The target was macrophage migration inhibitory factor from Pentapetalae.

Target sequence: MIVLKGSVPVSFGGTEEPAAYGELVSIGGLNPDVNKKFSAAIASILETKLSVPKSRFFLKFYDTKGSNFGWNGSTF

Starting minibinder sequence: QDLTEITLKYVEVAFDLAKLMIELYKDSDEDIEVTLTDYIDLDDDDDDDSVYVEVTVRRSVDDDGRVNLTLRIIVLYERNGNRQFRELTFYITL

In silico complex, binder last:
Amino acid sequence: MIVLKGSVPVSFGGTEEPAAYGELVSIGGLNPDVNKKFSAAIASILETKLSVPKSRFFLKFYDTKGSNFGWNGSTF
Amino acid sequence: QDLTEITLKYVEVAFDLAKLMIELYKDSDEDIEVTLTDYIDLDDDDDDDSVYVEVTVRRSVDDDGRVNLTLRIIVLYERNGNRQFRELTFYITL
Repeated sequence: MIVLKGSVPVSFGGTEEPAAYGELVSIGGLNPDVNKKFSAAIASILETKLSVPKSRFFLKFYDTKGSNFGWNGSTF
Repeated sequence: QDLTEITLKYVEVAFDLAKLMIELYKDSDEDIEVTLTDYIDLDDDDDDDSVYVEVTVRRSVDDDGRVNLTLRIIVLYERNGNRQFRELTFYITL
């Protein structure tokens, strides 16, 4: 698996089939069951709307807390 | 109110927007970026809840002629003065 960020195209195995990579950052509210729900629902949305095969979509979860997340000159 | 269901609703909105942008600009190599915002006041008689959502979709075409999409969805949830934050970012090559 090769994951590239920014404007660089996502590629898996050198094929030209559609591919996608996602990240989900949350201040709490993530657990294994919620993550499975996000993964399934988003993979289905990508497949239905953009023809991205589910096997060519990866989603990474980042569960953090407010003190680890800066915004508006402070933290959450 | 289920913050996960609200999040998934706006993920679907973001990808509907992406699909529309692909169709509308199918003959163009120009970089196109659209941002949508929404504010949802969830106040009922018992709670002071609100959700701010920002959806950004960027469509570009690379040197190989492939369409690339970058999507960013920000969900800022505020309940009785407490703030919650979610950010989803997607990188898609079509």

Every structure and effect described here is a prediction, and none rests on a binding measurement.

## Design 1: E5A+F85T

The starting minibinder was the first template, the design on which changes were made until a better one replaced it. Its helix residue E5 formed a salt bridge with target K37, while its strand residue F85 lay against target I27, F69 and F76.

E5A+F85T was expected to reduce affinity and was dropped. A5 made no steady contact, and T85 kept a backbone hydrogen bond to target I27 but no longer reached F76. Either the lost charge pair or the smaller nonpolar surface could have been responsible.

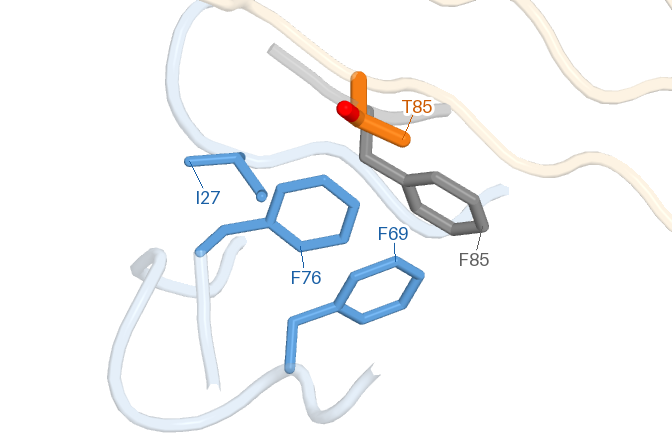
F85T beside target I27, F69 and F76, with the old side chain in gray, the new one in orange and target residues in blue. Throughout, dashed lines are the polar contacts of just the one model drawn; the text counts only contacts that most of the models share.

## Design 2: L8V+L76Y

Binder L8 rested on F38, A41 and I42 of the target helix, and binder L76 touched target F76.

Affinity was expected to fall, so the template stayed. Y76 retained its contact, and binder F15 picked up target K49, but V8 fell short of I42. The shorter side chain may have left a hydrophobic gap, although the tyrosine could also have contributed.

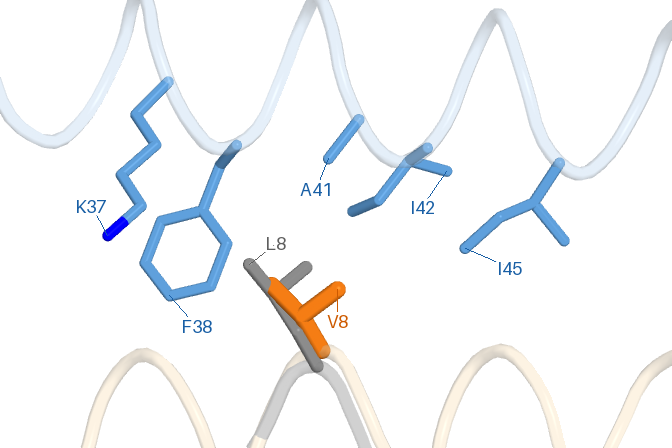
L8V near target F38, A41 and I42.

## Design 3: E12F+F15Y

In the binder helix, E12 formed a salt bridge with target K49, and F15 covered target I45, L46 and L50.

This pair was also expected to reduce affinity. F12 lay against I45 and K49, Y15 added K49 to its neighbors, and binder I92 reached target L50. The extra contacts perhaps failed to repay the loss of a salt bridge and the placement of a hydroxyl among nonpolar side chains.

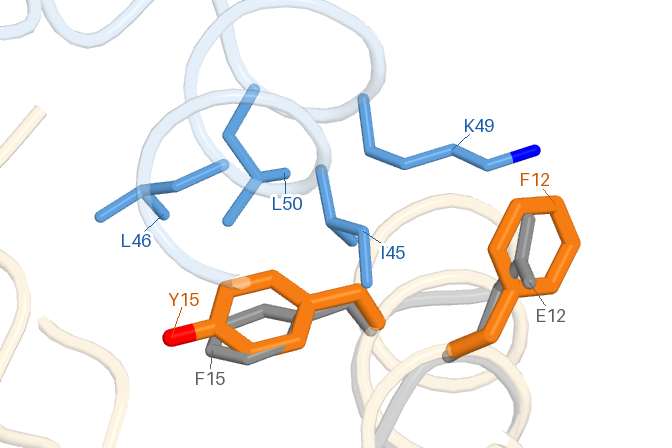
E12F+F15Y with target I45, L46, K49 and L50.

## Design 4: E5D+R66H

Binder E5 paired with target K37. R66, on a binder strand, leaned on target E16 and hydrogen-bonded to the backbone of loop residues E16 and E17.

Predicted affinity was essentially unchanged, and the template was kept. D5 preserved the salt bridge, whereas H66 had no lasting contact with the target. The arginine's hold on this loop therefore seemed dispensable.

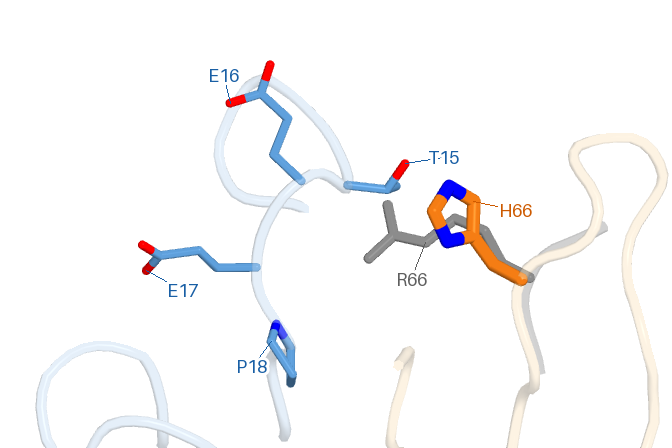
R66H beside target E16 and E17.

## Design 5: F15M+K19F

Binder F15 occupied the patch formed by target I45, L46 and L50, and binder K19 lay against target K49.

The changes were expected to leave affinity about the same. M15 touched I45, L46 and K49, while F19 only grazed K49 and L50. A flexible nonpolar side chain could apparently stand in for the ring at position 15.

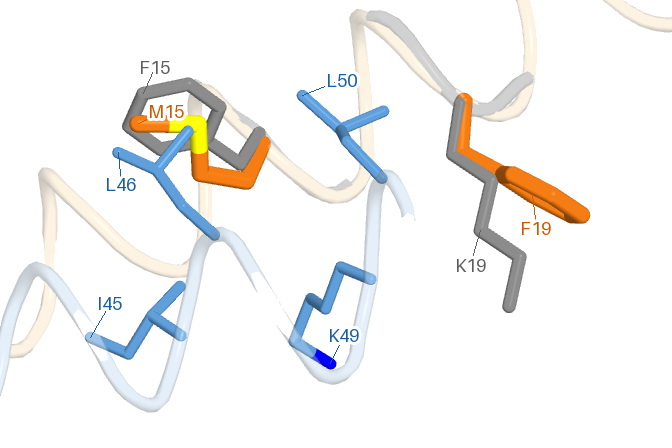
F15M+K19F near target I45, L46, K49 and L50.

## Design 6: F85Y+Y91F

Both binder positions belonged to the strand that paired with the target's sheet. F85 contacted target I27, F69 and F76, and Y91 hydrogen-bonded to target Y21 through the backbone.

No appreciable shift in affinity was expected. Y85 added a contact with target M1, and F91 added one with V8. Strand pairing persisted, suggesting that a hydroxyl mattered little at either site.

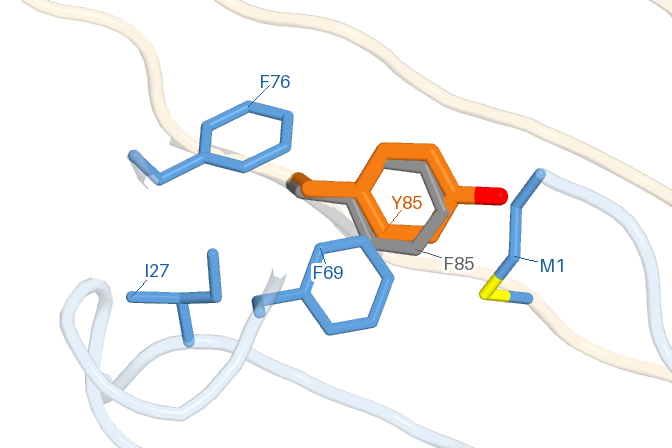
F85Y with target M1, I27, F69 and F76.

## Design 7: D62E+R83N

Binder D62 only brushed target P9, and binder R83 rested against target F76.

This design was expected to bind about as well as the template, which remained in place. E62 made no steady contact, and N83 still touched F76. That contact probably did not depend on arginine's length or charge.

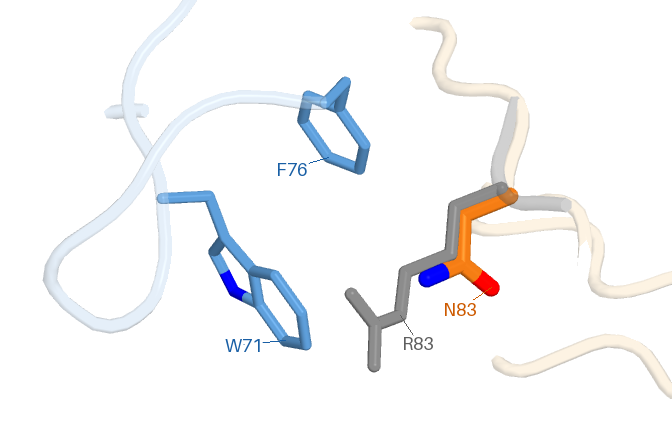
R83N near target W71 and F76.

## Design 8: E12Q+Y91H

Binder E12 made a salt bridge with target K49, and binder Y91 paired through its backbone with target Y21.

Again, affinity was predicted to hold steady. Q12 gave up the salt bridge and settled against target I45, while H91 retained the backbone bond. The charge pair at position 12 seemed inessential, perhaps because binder D16 also engaged K49.

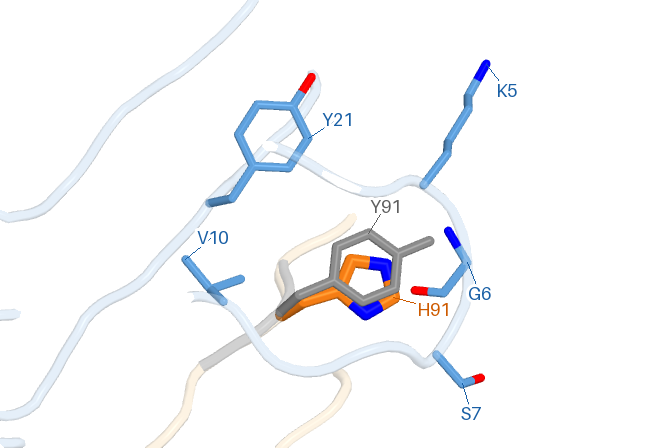
Y91H beside target K5, V10 and Y21.

## Design 9: E87A+L88F

Binder E87 hydrogen-bonded to target V25 through the backbone, and its neighbor L88 sat against target L24.

The expected effect on affinity was negligible, and neither change was kept. A87 preserved the backbone bond, and F88 extended beyond L24 to target F38 and I42. The space between the target's sheet and helix apparently accepted a phenyl ring without rewarding it.

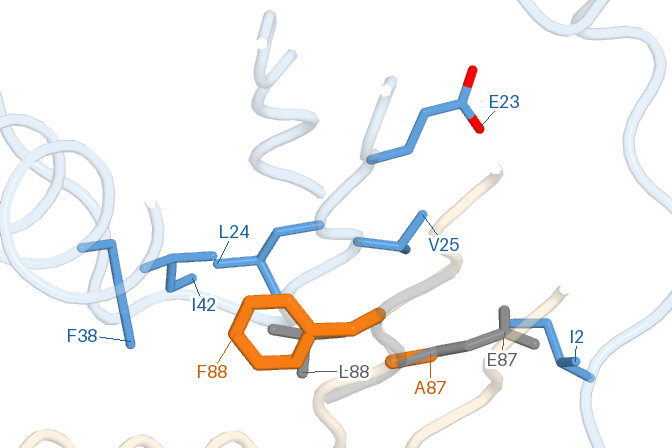
E87A+L88F with target L24, V25, F38 and I42.

## Design 10: N68M+L88K

Binder N68 touched P9 in a target loop, and binder L88 contacted L24 in the target's sheet.

N68M+L88K was expected to reduce affinity sharply. No reliable bound arrangement emerged, so new contacts could not be assigned. Burying a lysine's charge near target L24, F38 and I42 was a plausible cause, though the effect of M68 could not be separated.

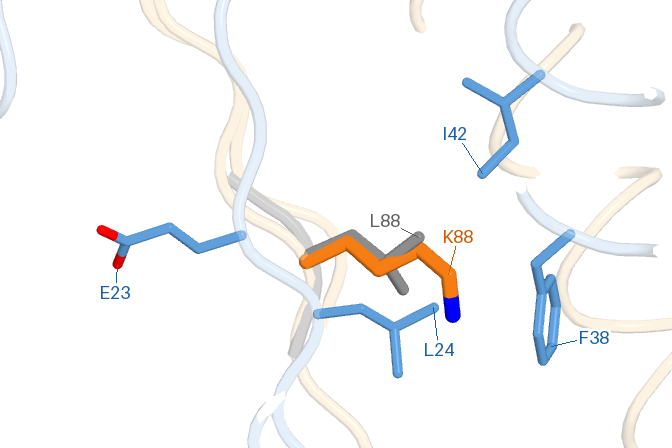
L88K near target L24, F38 and I42.

## Design 11: E12D+F85L

Binder E12 lay along target K49 and formed a salt bridge with it. Binder F85 met target I27, F69 and F76.

Together the changes were expected to enhance affinity, and this design became the template. D12 kept the salt bridge and gained a hydrogen bond to K49 involving the backbone. L85 retained the phenylalanine's contacts, and binder L8 now also touched target K37. The shorter acid may have seated the helix more closely, or leucine may have fitted its patch better, but neither was tested alone.

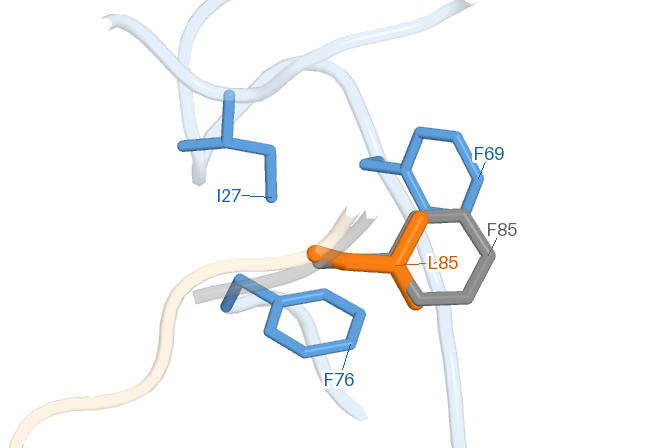
F85L with target I27, F69 and F76.

## Design 12: K19E+F90N

In the new template, binder K19 touched target K49. Binder F90 lay over G22 and against I42 and F57, bridging the target's sheet and helix.

A large reduction in affinity was expected. E19 and N90 made only glancing contacts. Binder L88, Y91 and I92 gained some packing, but L8 lost target I42, and D12 and D16 each lost part of their hold on K49. A small polar amide probably could not fill the hydrophobic space left by the ring, although the charge reversal may have added to the cost.

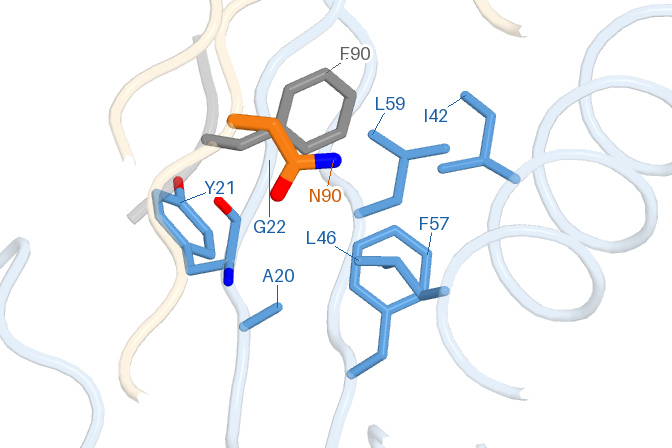
F90N near target G22, I42 and F57.

## Design 13: T4L+F90Y

Binder T4 rested on target K37 and F38, while binder F90 filled the space bounded by target G22, I42 and F57.

This combination was expected to reduce affinity greatly, and the complex could not be modelled with confidence. Tyrosine's hydroxyl may have found neither room nor a partner there. With design 12, this suggested a site intolerant of polar groups, though L4 could also have interfered.

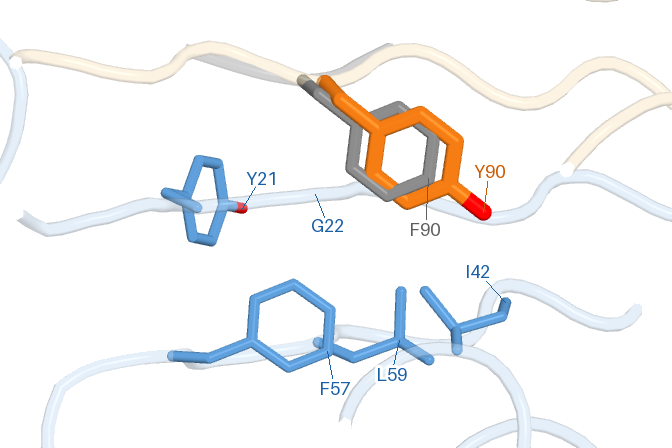
F90Y beside target G22, I42 and F57.

## Design 14: E87I+Y91H

Binder E87 and Y91 contributed backbone hydrogen bonds to target V25 and Y21, respectively, without steady side-chain packing.

The pair was expected to enhance affinity and joined E12D+F85L in the template. Both backbone bonds survived, I87 packed against target F69, and H91 touched target V8. Isoleucine is nonpolar and favors strands, so it may have both added contact and steadied the pairing. Y91H had been part of a neutral pair in design 8, which hinted at a larger role for I87 without establishing it.

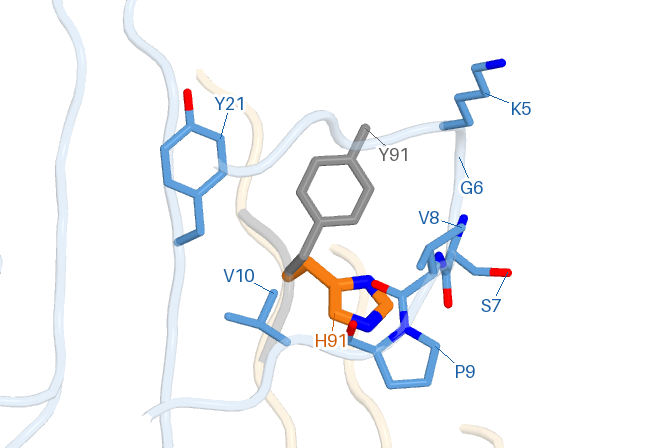
Y91H with target V8, V10 and Y21.

## Design 15: L88Y+H91W

Binder L88 contacted target L24, and the newly installed H91 touched target V8 while pairing with Y21.

Affinity was expected to drop steeply, so both changes were discarded. Y88 added target F38, and W91 exchanged V8 for K5, Y21 and E23. Meanwhile, binder E5 lost its salt bridge with target K37, and binder V11 lost target I42. The bulkier strand may have displaced the binder helix.

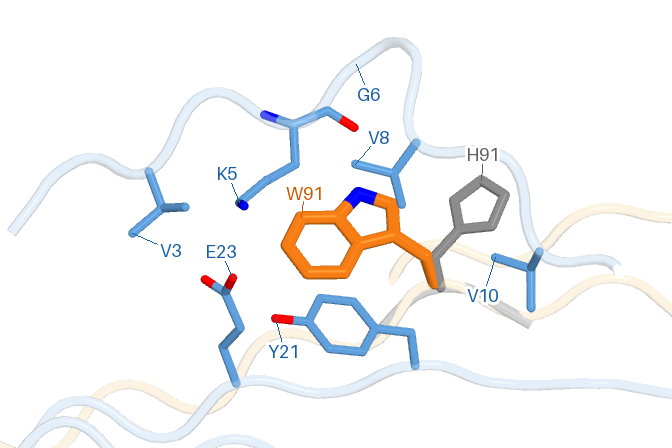
H91W near target K5, V8, Y21 and E23.

## Design 16: F15W+L85E

Binder F15 covered target I45, L46 and L50, and binder L85 met target I27, F69 and F76.

These changes were expected to reduce affinity severely, and no dependable model of the complex was obtained. Tryptophan may have crowded one hydrophobic patch, while glutamate would have brought an unpaired charge to the other.

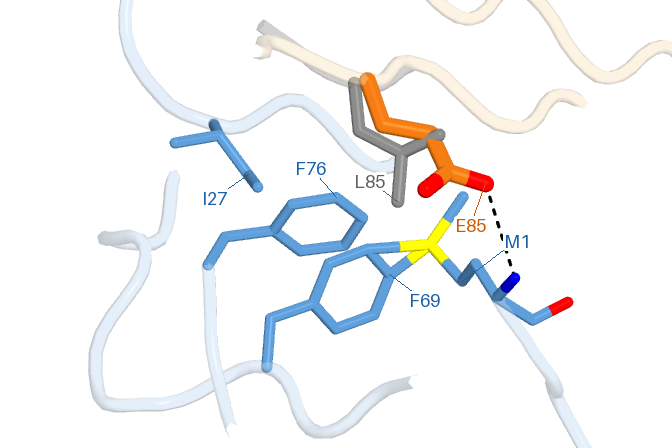
L85E beside target I27, F69 and F76.

## Design 17: F15W+D16S

Binder F15 lay on the nonpolar end of the target helix, and the adjacent D16 formed a salt bridge with target K49.

Here too, a major loss of affinity was expected. W15 kept the old contacts and added K49, while S16 replaced the salt bridge with a hydrogen bond. Binder L8 lost target K37, D12 lost its backbone bond with K49, and binder L69 lost target L50. Because F15W was shared with design 16, an oversized ring was a likely cause, though the missing charge may also have mattered.

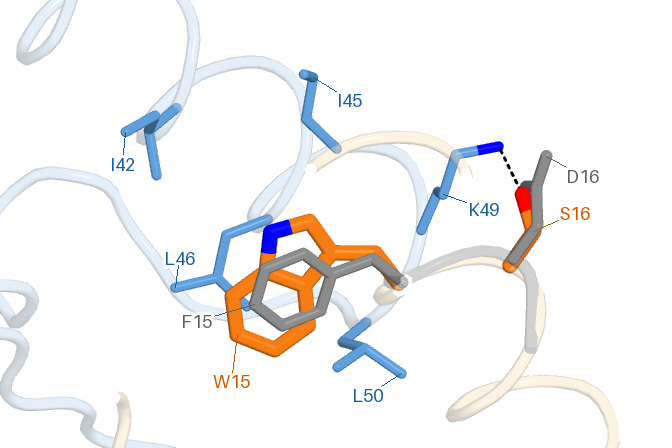
F15W+D16S with target I45, L46, K49 and L50.

## Design 18: I87L+I92N

Binder I87 paired with target V25 and touched target F69. Binder I92 rested on target A20.

The design was expected to reduce affinity substantially. L87 and N92 kept those contacts, so the local picture did not explain the outcome. Farther away, binder E5 and L8 lost target K37, and binder L94 lost target P18. Asparagine's polarity and poor strand propensity may have loosened the interface.

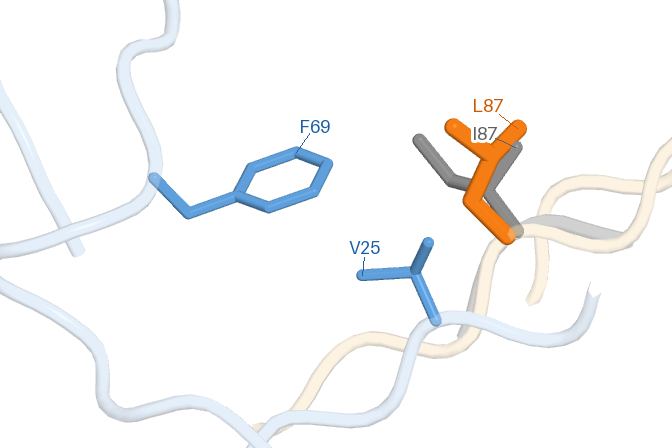
I87L near target V25 and F69.

## Design 19: T4V+L88Y

Binder T4 touched target K37 and F38, and binder L88 lay against target L24.

Much weaker affinity was expected, and the template was retained. Y88 reached F38 and I42, but V4 and binder L8 lost K37, and binder T7 lost F38. Phenylalanine had been tolerated at position 88, whereas both tyrosine designs fared poorly. This pointed to the hydroxyl as a liability, although tyrosine was never tested alone.

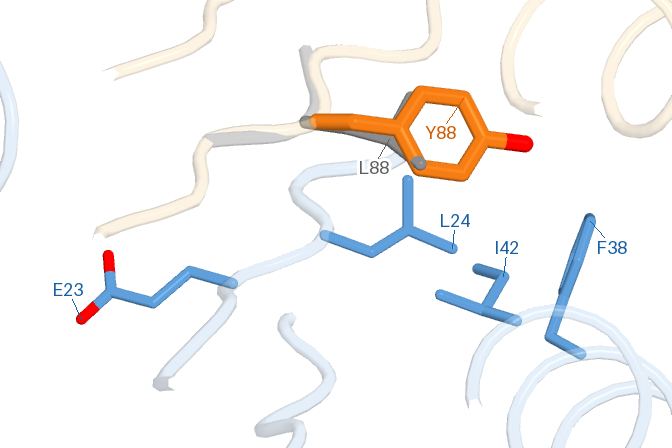
L88Y with target L24, F38 and I42.

## What the predictions favor

Design 14 was the best overall. It carried E12D+F85L+E87I+Y91H, had a confidently modelled interface, and was expected to bind far more tightly than the starting minibinder.

Final sequence: QDLTEITLKYVDVAFDLAKLMIELYKDSDEDIEVTLTDYIDLDDDDDDDSVYVEVTVRRSVDDDGRVNLTLRIIVLYERNGNRQLRILTFHITL

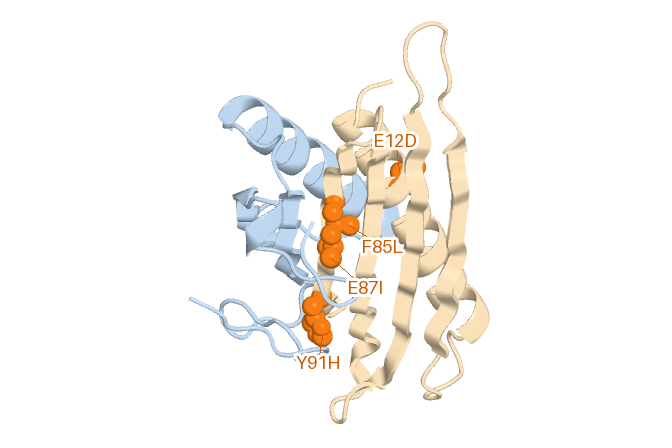
The final complex, with the target in pale blue, the binder in pale orange and side chains that differ from the start as orange spheres.

The predictions favored a binder that extended the target's sheet while laying a helix against the target's helix. Alternate binder residues from 85 to 93 made backbone hydrogen bonds to target I27, V25, E23, Y21 and A19. Along this strand, the preferred side chains were leucine at 85 and isoleucine at 87, both near target F69, with histidine, tyrosine or phenylalanine accepted at 91. On the strand's other face, the models favored leucine or phenylalanine at 88, phenylalanine at 90 and isoleucine at 92.

On the binder helix, the favored arrangement placed leucine at 8 against target F38, A41 and I42, and phenylalanine or methionine at 15 against target I45 and L46. Acidic residues at 5, 12 and 16 complemented target K37 and K49, with aspartate at 12 in the best design. Binder positions 62, 66 and 83 appeared more forgiving.

Because changes came in pairs, the cautions remained inferences. The predictions disfavored polar or charged groups at binder positions 88, 90 and 92, threonine or glutamate at 85, a shorter side chain at 8, tyrosine at 15, and tryptophan at 15 or 91. Extra contacts from a larger side chain brought little predicted benefit, and the models favored close nonpolar fits that left both helix packing and strand pairing intact.